The starting design was an 85-residue helical minibinder set against a bacterial Rieske domain-containing protein.

Target sequence: MWLKAIPTELSENEFRTVELNGQRVLIGRASKGYFAVLDVCSHQKLPLSDADGLPGRIHRDLLECPHHGAKFDPYTGQAKGLPAVRPIKALKVKEEDGFVWVCVEE

Starting binder sequence: GLEHQIRLVMPDIEEWIRELAEENGLGESEARPFMSFVRKSRRFQDFMRELEEYIRNGGLEASYEELVENLDSLLEEDLEEFKRQ

Predicted complex (target, then binder):
Amino acid sequence: MWLKAIPTELSENEFRTVELNGQRVLIGRASKGYFAVLDVCSHQKLPLSDADGLPGRIHRDLLECPHHGAKFDPYTGQAKGLPAVRPIKALKVKEEDGFVWVCVEE
Amino acid sequence: GLEHQIRLVMPDIEEWIRELAEENGLGESEARPFMSFVRKSRRFQDFMRELEEYIRNGGLEASYEELVENLDSLLEEDLEEFKRQ
């Protein structure tokens, strides 16, 4: 189901977290546009968005986990750097009516 | 170093193995044997050599996708072989 998430106001390499249908979602913007992923790093299941005040980051079109430096393609969820060897969950997004919309299950 | 990088990766791989066991209906009594089966398999030993070489060569991003795909494939194959025994 498609849910209205945030206004289309992020700068490139910025992200924000929101709760959508009971799930914490990280929404960011990189060179190819907006993306959304569940805010769970596949390495040790910790938040991608924050490690005790150290934020995650978007750098060179990769989403970098703040805990141990795992890297992911934020559009596909694919692991792109150690220590992650499993993907994260990437969600479909669209821009409509000045908002970013995210497709969540159930 | 090499040993540090391996130490960071192994818990993630071990969790994946446990999840595969659970998803395929292996009970608690079979999860540990399956883990041991994977760790001793030729496929896993080959993967570990590839991982070590990847780390020694500076971790080229272009090679990482193939490395991760090989891990995924070997775990599925080991699961199928384990279930046939």

All structures and outcomes here were computed, not measured, with each substitution's effect inferred from a predicted interface.

The binder sat mainly on the target loop running from Ala79 to Arg86. Binder Val9, Leu51, Tyr54, Ile55 and Tyr64 gathered around target Leu82, while binder Asp12, Trp16, Val68 and Leu71 met target Val85. Salt bridges joined binder Glu19 to target Arg86 and binder Glu65 to target Lys80. Each design was made from the incumbent, the best so far, and compared with it.

## Design 1

Under W16A and Y64N, predicted affinity hardly moved, and the starting design remained the incumbent. In helix 1, Ala16 kept tryptophan's contact with target Arg86 but lost target Val85. In helix 4, Asn64 gave up target Ala79 but still lay against target Lys80 through Leu82, adding hydrogen bonds to their backbone. These bonds, with a new salt bridge from binder Asp12 to target Arg86, may have offset the missing rings.

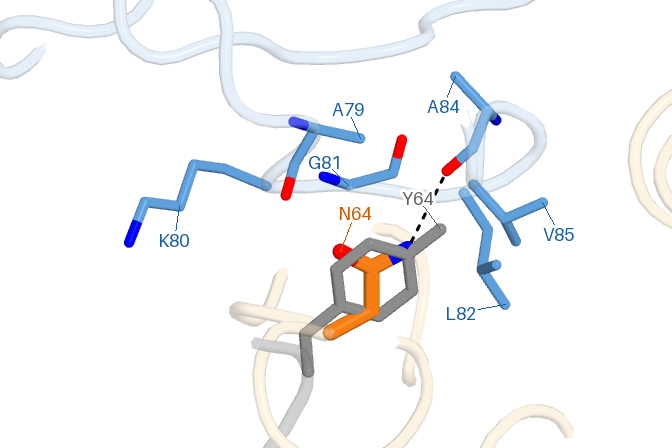
Y64N is shown beside target Ala79 through Leu82, with the old side chain gray, the new one orange and target residues blue. Here and below, any dashes link polar atoms that lie close in one sampled model; only those that persist from model to model count as bonds in the text.

## Design 2

D12Q, E15K and Y64F versus the incumbent: weaker predicted binding. No reliable placement emerged, so the new contacts were unknown. Binder Asp12 and Tyr64 had both hydrogen-bonded to the target backbone, and binder Glu15 had grazed target Lys45. Removing acids and adding a lysine may have suited this basic patch poorly.

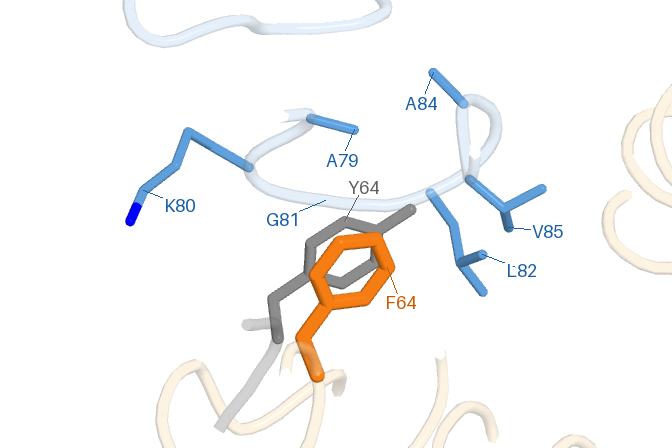
Y64F is shown with target Ala79 through Leu82 and Ala84.

## Design 3

Following E15D, W16M and E19W, modelled binding was reduced. The binder could not be placed with confidence. These helix 1 substitutions removed the ring lying on target Val85 and Arg86, along with the acid paired to that arginine, and either loss could have mattered.

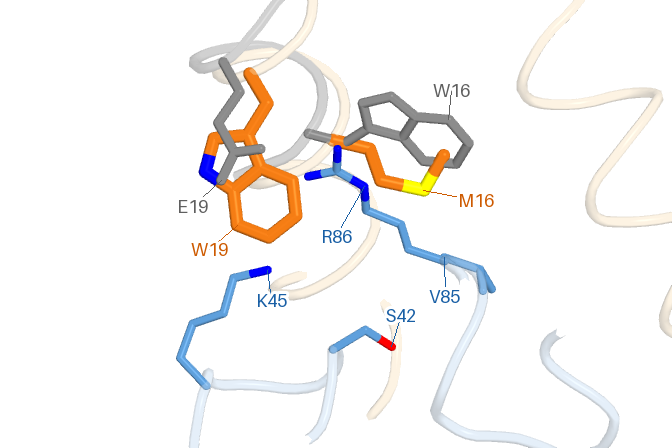
W16M and E19W are laid onto the earlier design's pose near target Val85 and Arg86.

## Design 4

V9A, E19I and I55M were expected to weaken binding. The resulting pose was uncertain. Binder Val9 and Ile55 had both touched target Leu82, so a smaller alanine and a more flexible methionine may have loosened that cluster. Isoleucine also could not replace the salt bridge to target Arg86.

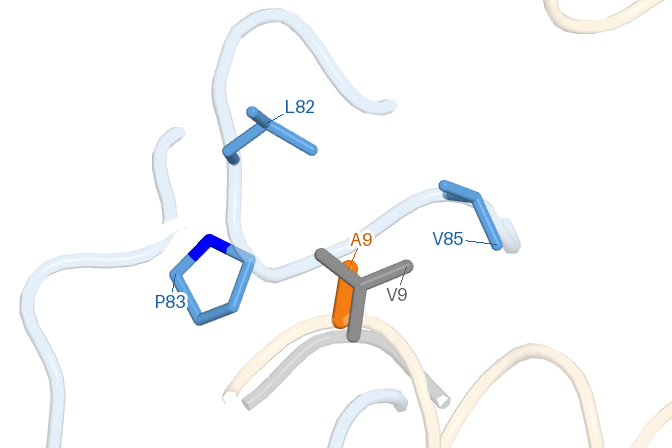
V9A is shown with target Leu82, Pro83 and Val85.

## Design 5

The binder bearing Y64F and V68I was predicted to stick far better than the incumbent, and both substitutions were carried forward. Binder Phe64 kept its packing along target Ala79 through Leu82 but lost the hydrogen bond to target Ala84. Binder Ile68 stayed on target Val85, now joined by binder Ile13. Binder Asp12 gained a salt bridge and a backbone hydrogen bond with target Arg86, while binder Glu65 lost its bridge to target Lys80. A snugger nonpolar fit was a plausible cause, though neither substitution was tested alone.

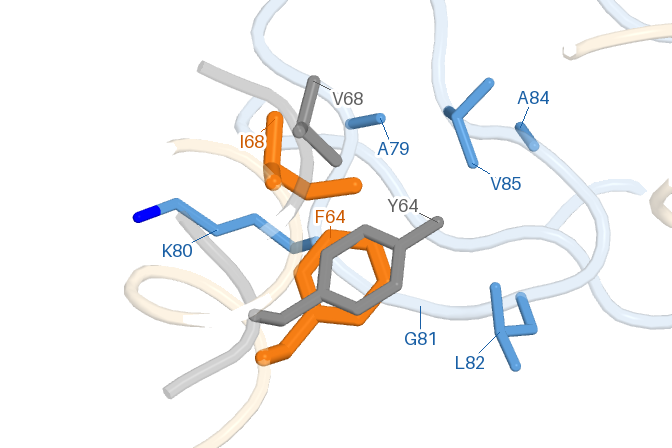
Y64F and V68I are shown with target Ala79 through Leu82, Ala84 and Val85.

## Design 6

Under D12E and E19K, computed affinity moved sharply downward. No dependable pose remained. Both original acids had paired with target Arg86. Lengthening one probably disturbed its hydrogen bonds to the target backbone, while reversing the other's charge could have repelled the arginine.

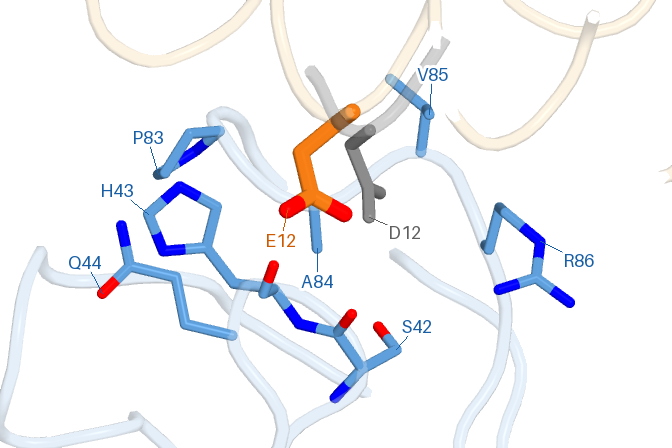
D12E is shown with target His43, Val85 and Arg86.

## Design 7

L8M and I55W versus the incumbent: much weaker predicted binding. Binder Leu8 had rested on target His68 and Pro83, and Ile55, in helix 3, on target Leu82. Tryptophan may have been too bulky there, but no trustworthy placement was available to confirm crowding.

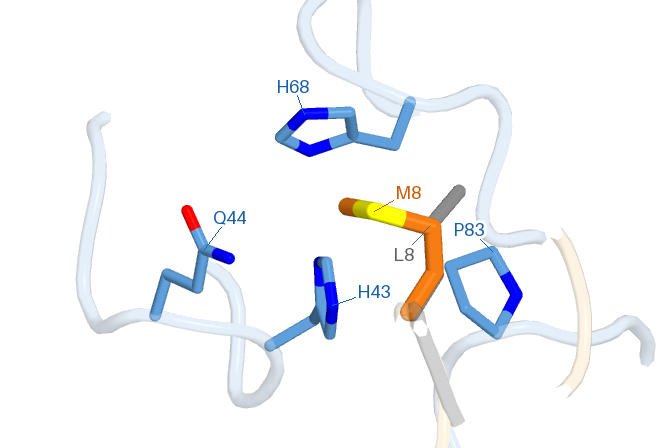
L8M is shown with target His43, His68 and Pro83.

## Design 8

Following I55F and E65Q, modelled binding was greatly reduced. The binder's position was again unresolved. Binder Glu65 had only brushed target Lys80 in the incumbent, so suspicion fell on the aromatic ring replacing isoleucine beside target Leu82.

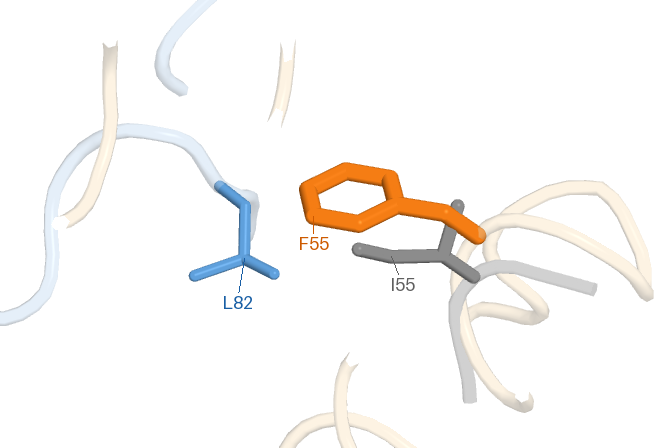
I55F is shown with target Leu82.

## Design 9

E19D and E65Q were expected to leave binding about as it was, and neither was kept. Binder Asp19 preserved the salt bridge to target Arg86, and binder Gln65 hydrogen-bonded to the backbone of target Ala79. Binder Glu15 gained a bridge to target Lys45 as binder Asp12 lost hold of target Arg86, perhaps an even trade. Tolerance of E65Q here further implicated I55F in the previous design.

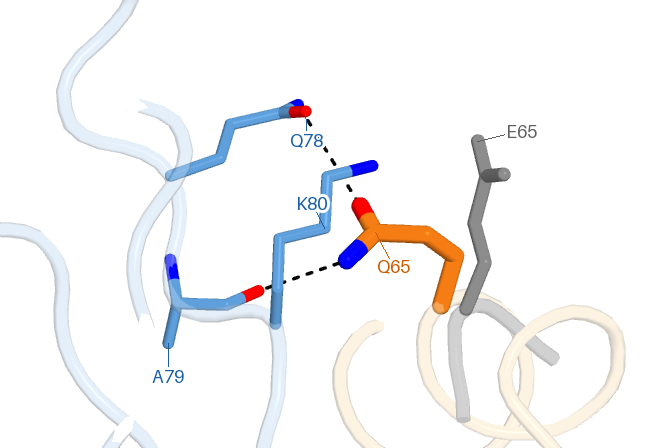
E65Q is shown with target Gln78, Ala79 and Lys80.

## Design 10

The binder bearing D12Q and E15L was predicted to stick far worse than the incumbent. It found no convincing pose. Binder Asp12 had engaged both the backbone and the charge of target Arg86, with binder Glu15 resting alongside. As in design 2, neutralizing this part of helix 1 probably cost an important attraction.

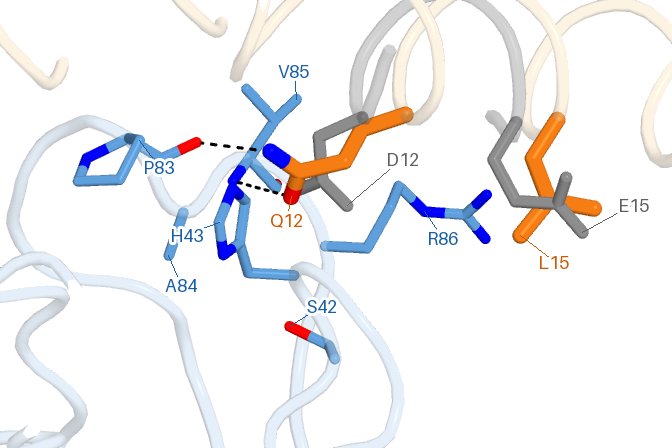
D12Q and E15L are shown with target His43, Val85 and Arg86.

## Design 11

Under Q5M and E65D, predicted affinity moved upward, making this the incumbent. In helix 1, Gln5 had scarcely reached target Leu82, whereas Met5 lay against target Leu82 and Pro83, a nonpolar surface suited to methionine. Binder Asp65 restored the salt bridge to target Lys80. Either gain may have outweighed binder Ile13 slipping off target Val85.

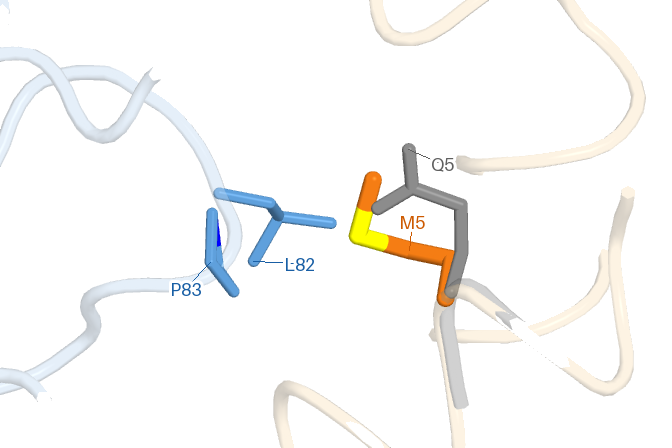
Q5M is shown with target Leu82 and Pro83.

## Design 12

E61K and F64S versus the incumbent: far weaker computed binding. Binder Glu61 had paired with target Arg60, but lysine found no stable partner. Binder Ser64 hydrogen-bonded to the backbone of target Lys80 but retained none of the ring's packing, and binder Met5 and Ile55 came away from target Leu82. Asparagine had kept much of that packing in design 1, suggesting that lost coverage mattered more than polarity.

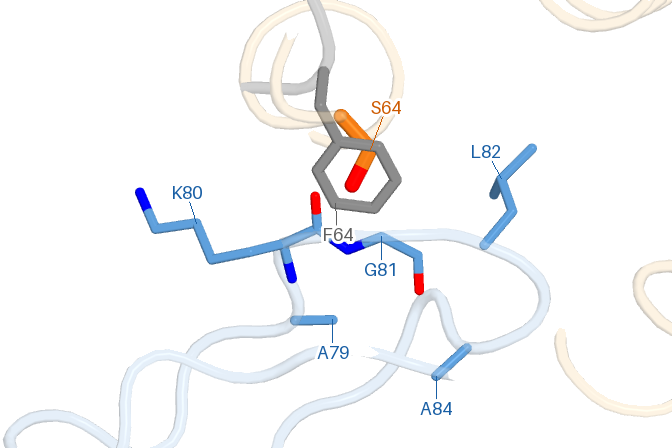
F64S is shown with target Ala79 through Leu82.

## Design 13

Following M5F and L8N, predicted binding was greatly reduced. Binder Phe5 touched target Leu82 but no longer target Pro83. Binder Asn8 kept the backbone hydrogen bond to target His43 but lost leucine's packing against target His43, His68 and Pro83. Uncovering this patch likely explained the decline.

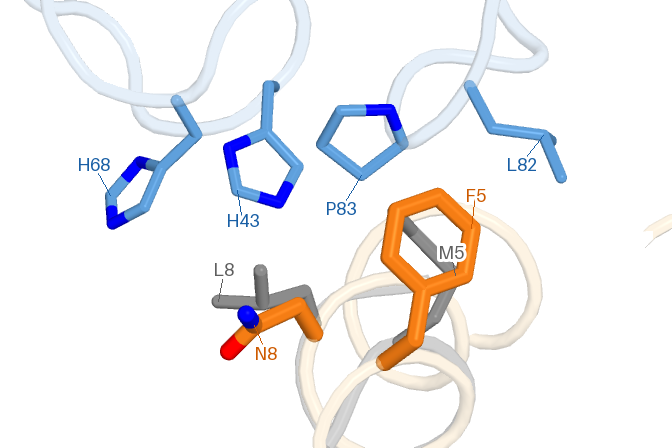
L8N and M5F are shown with target His43, His68, Leu82 and Pro83.

## Design 14

W16A, E61Q and D72Y were expected to improve binding, and all were carried forward. In helix 4, Gln61 traded the bridge to target Arg60 for a hydrogen bond to the backbone of target Lys80. Binder Tyr72 bonded to the backbone of target Val85, where aspartate had made no lasting contact. Binder Ala16 left that valine as binder Ile13 returned to it. The new hydrogen bonds may have helped, but the contributions could not be separated.

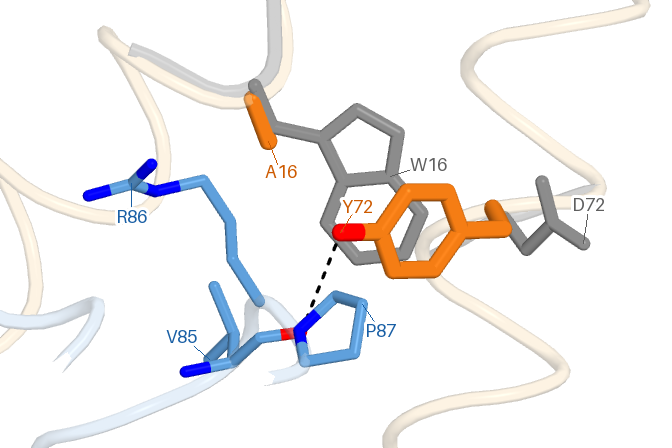
W16A and D72Y are shown with target Val85, Arg86 and Pro87.

## Design 15

The binder bearing E19V and Y72L was predicted to stick worse than the incumbent. Neither new side chain held a steady target contact. Both lacked the polar groups needed for the salt bridge to target Arg86 and the hydrogen bond to target Val85, the likely sources of the loss.

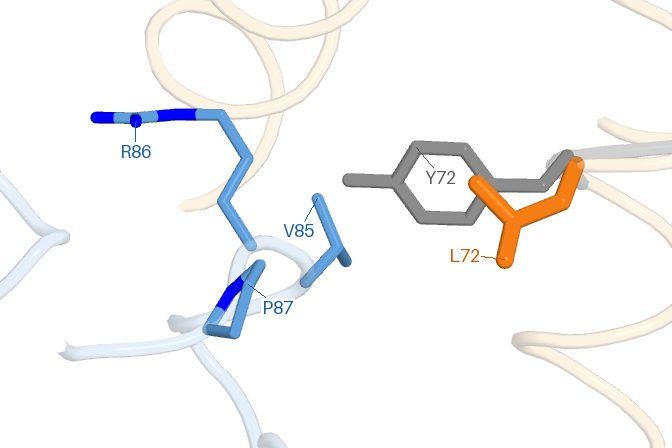
Y72L is shown with target Val85, Arg86 and Pro87.

## Design 16

Under D12M, Q61E and L71R, modelled affinity moved steeply downward. No reliable pose emerged. Q61E only restored an earlier residue, so the likelier causes were removing the acid facing target Arg86 and putting a positive charge where binder Leu71 had covered target Val85.

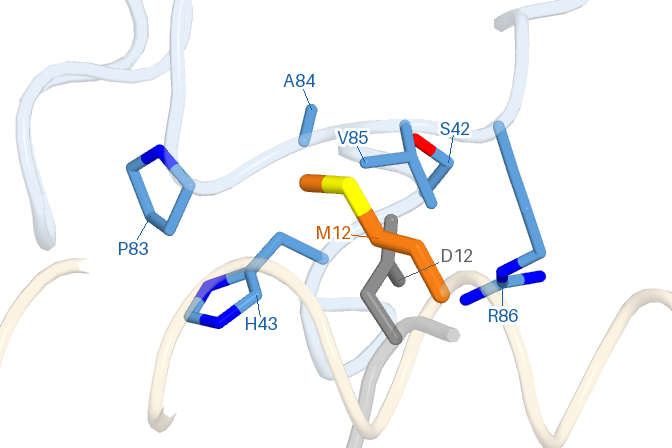
D12M is laid onto the earlier design's pose near target His43, Val85 and Arg86.

## What the predictions favored

Design 14 was the overall best, with a confidently modelled interface and far better predicted binding than the start. It carried Q5M, W16A, E61Q, Y64F, E65D, V68I and D72Y.

Final binder sequence: GLEHMIRLVMPDIEEAIRELAEENGLGESEARPFMSFVRKSRRFQDFMRELEEYIRNGGLQASFDELIENLYSLLEEDLEEFKRQ

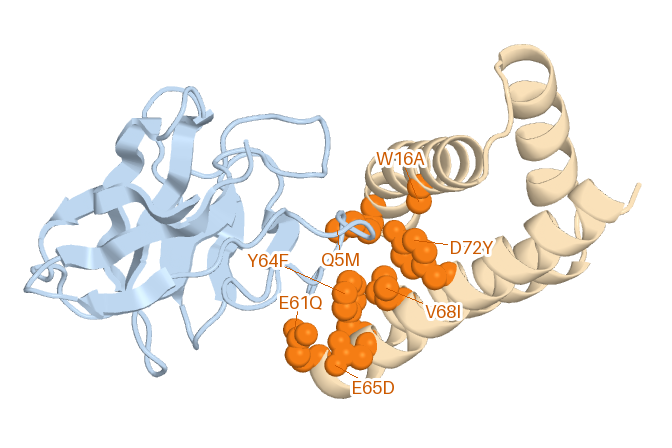
The final complex is shown with the target pale blue, the binder pale orange and side chains that differ from the start as orange spheres.

The predictions favored nonpolar cover for target Leu82, Pro83 and Val85, supplied by binder Met5, Leu8, Val9, Ile13, Leu51, Tyr54, Ile55, Phe64, Ile68 and Leu71. Around that core, they favored binder Asp12 and an acid at position 19 facing target Arg86, binder Asp65 facing target Lys80, and hydrogen bonds from binder Gln61 and Tyr72 to the target backbone. Binder Trp16 appeared dispensable.

Because substitutions always came in groups, the warnings remained inferences. On the binder, the predictions argued against replacing Asp12, losing the acid at 19, placing an aromatic ring at 55, introducing a positive charge at 71, or giving up packing at 8 or 64.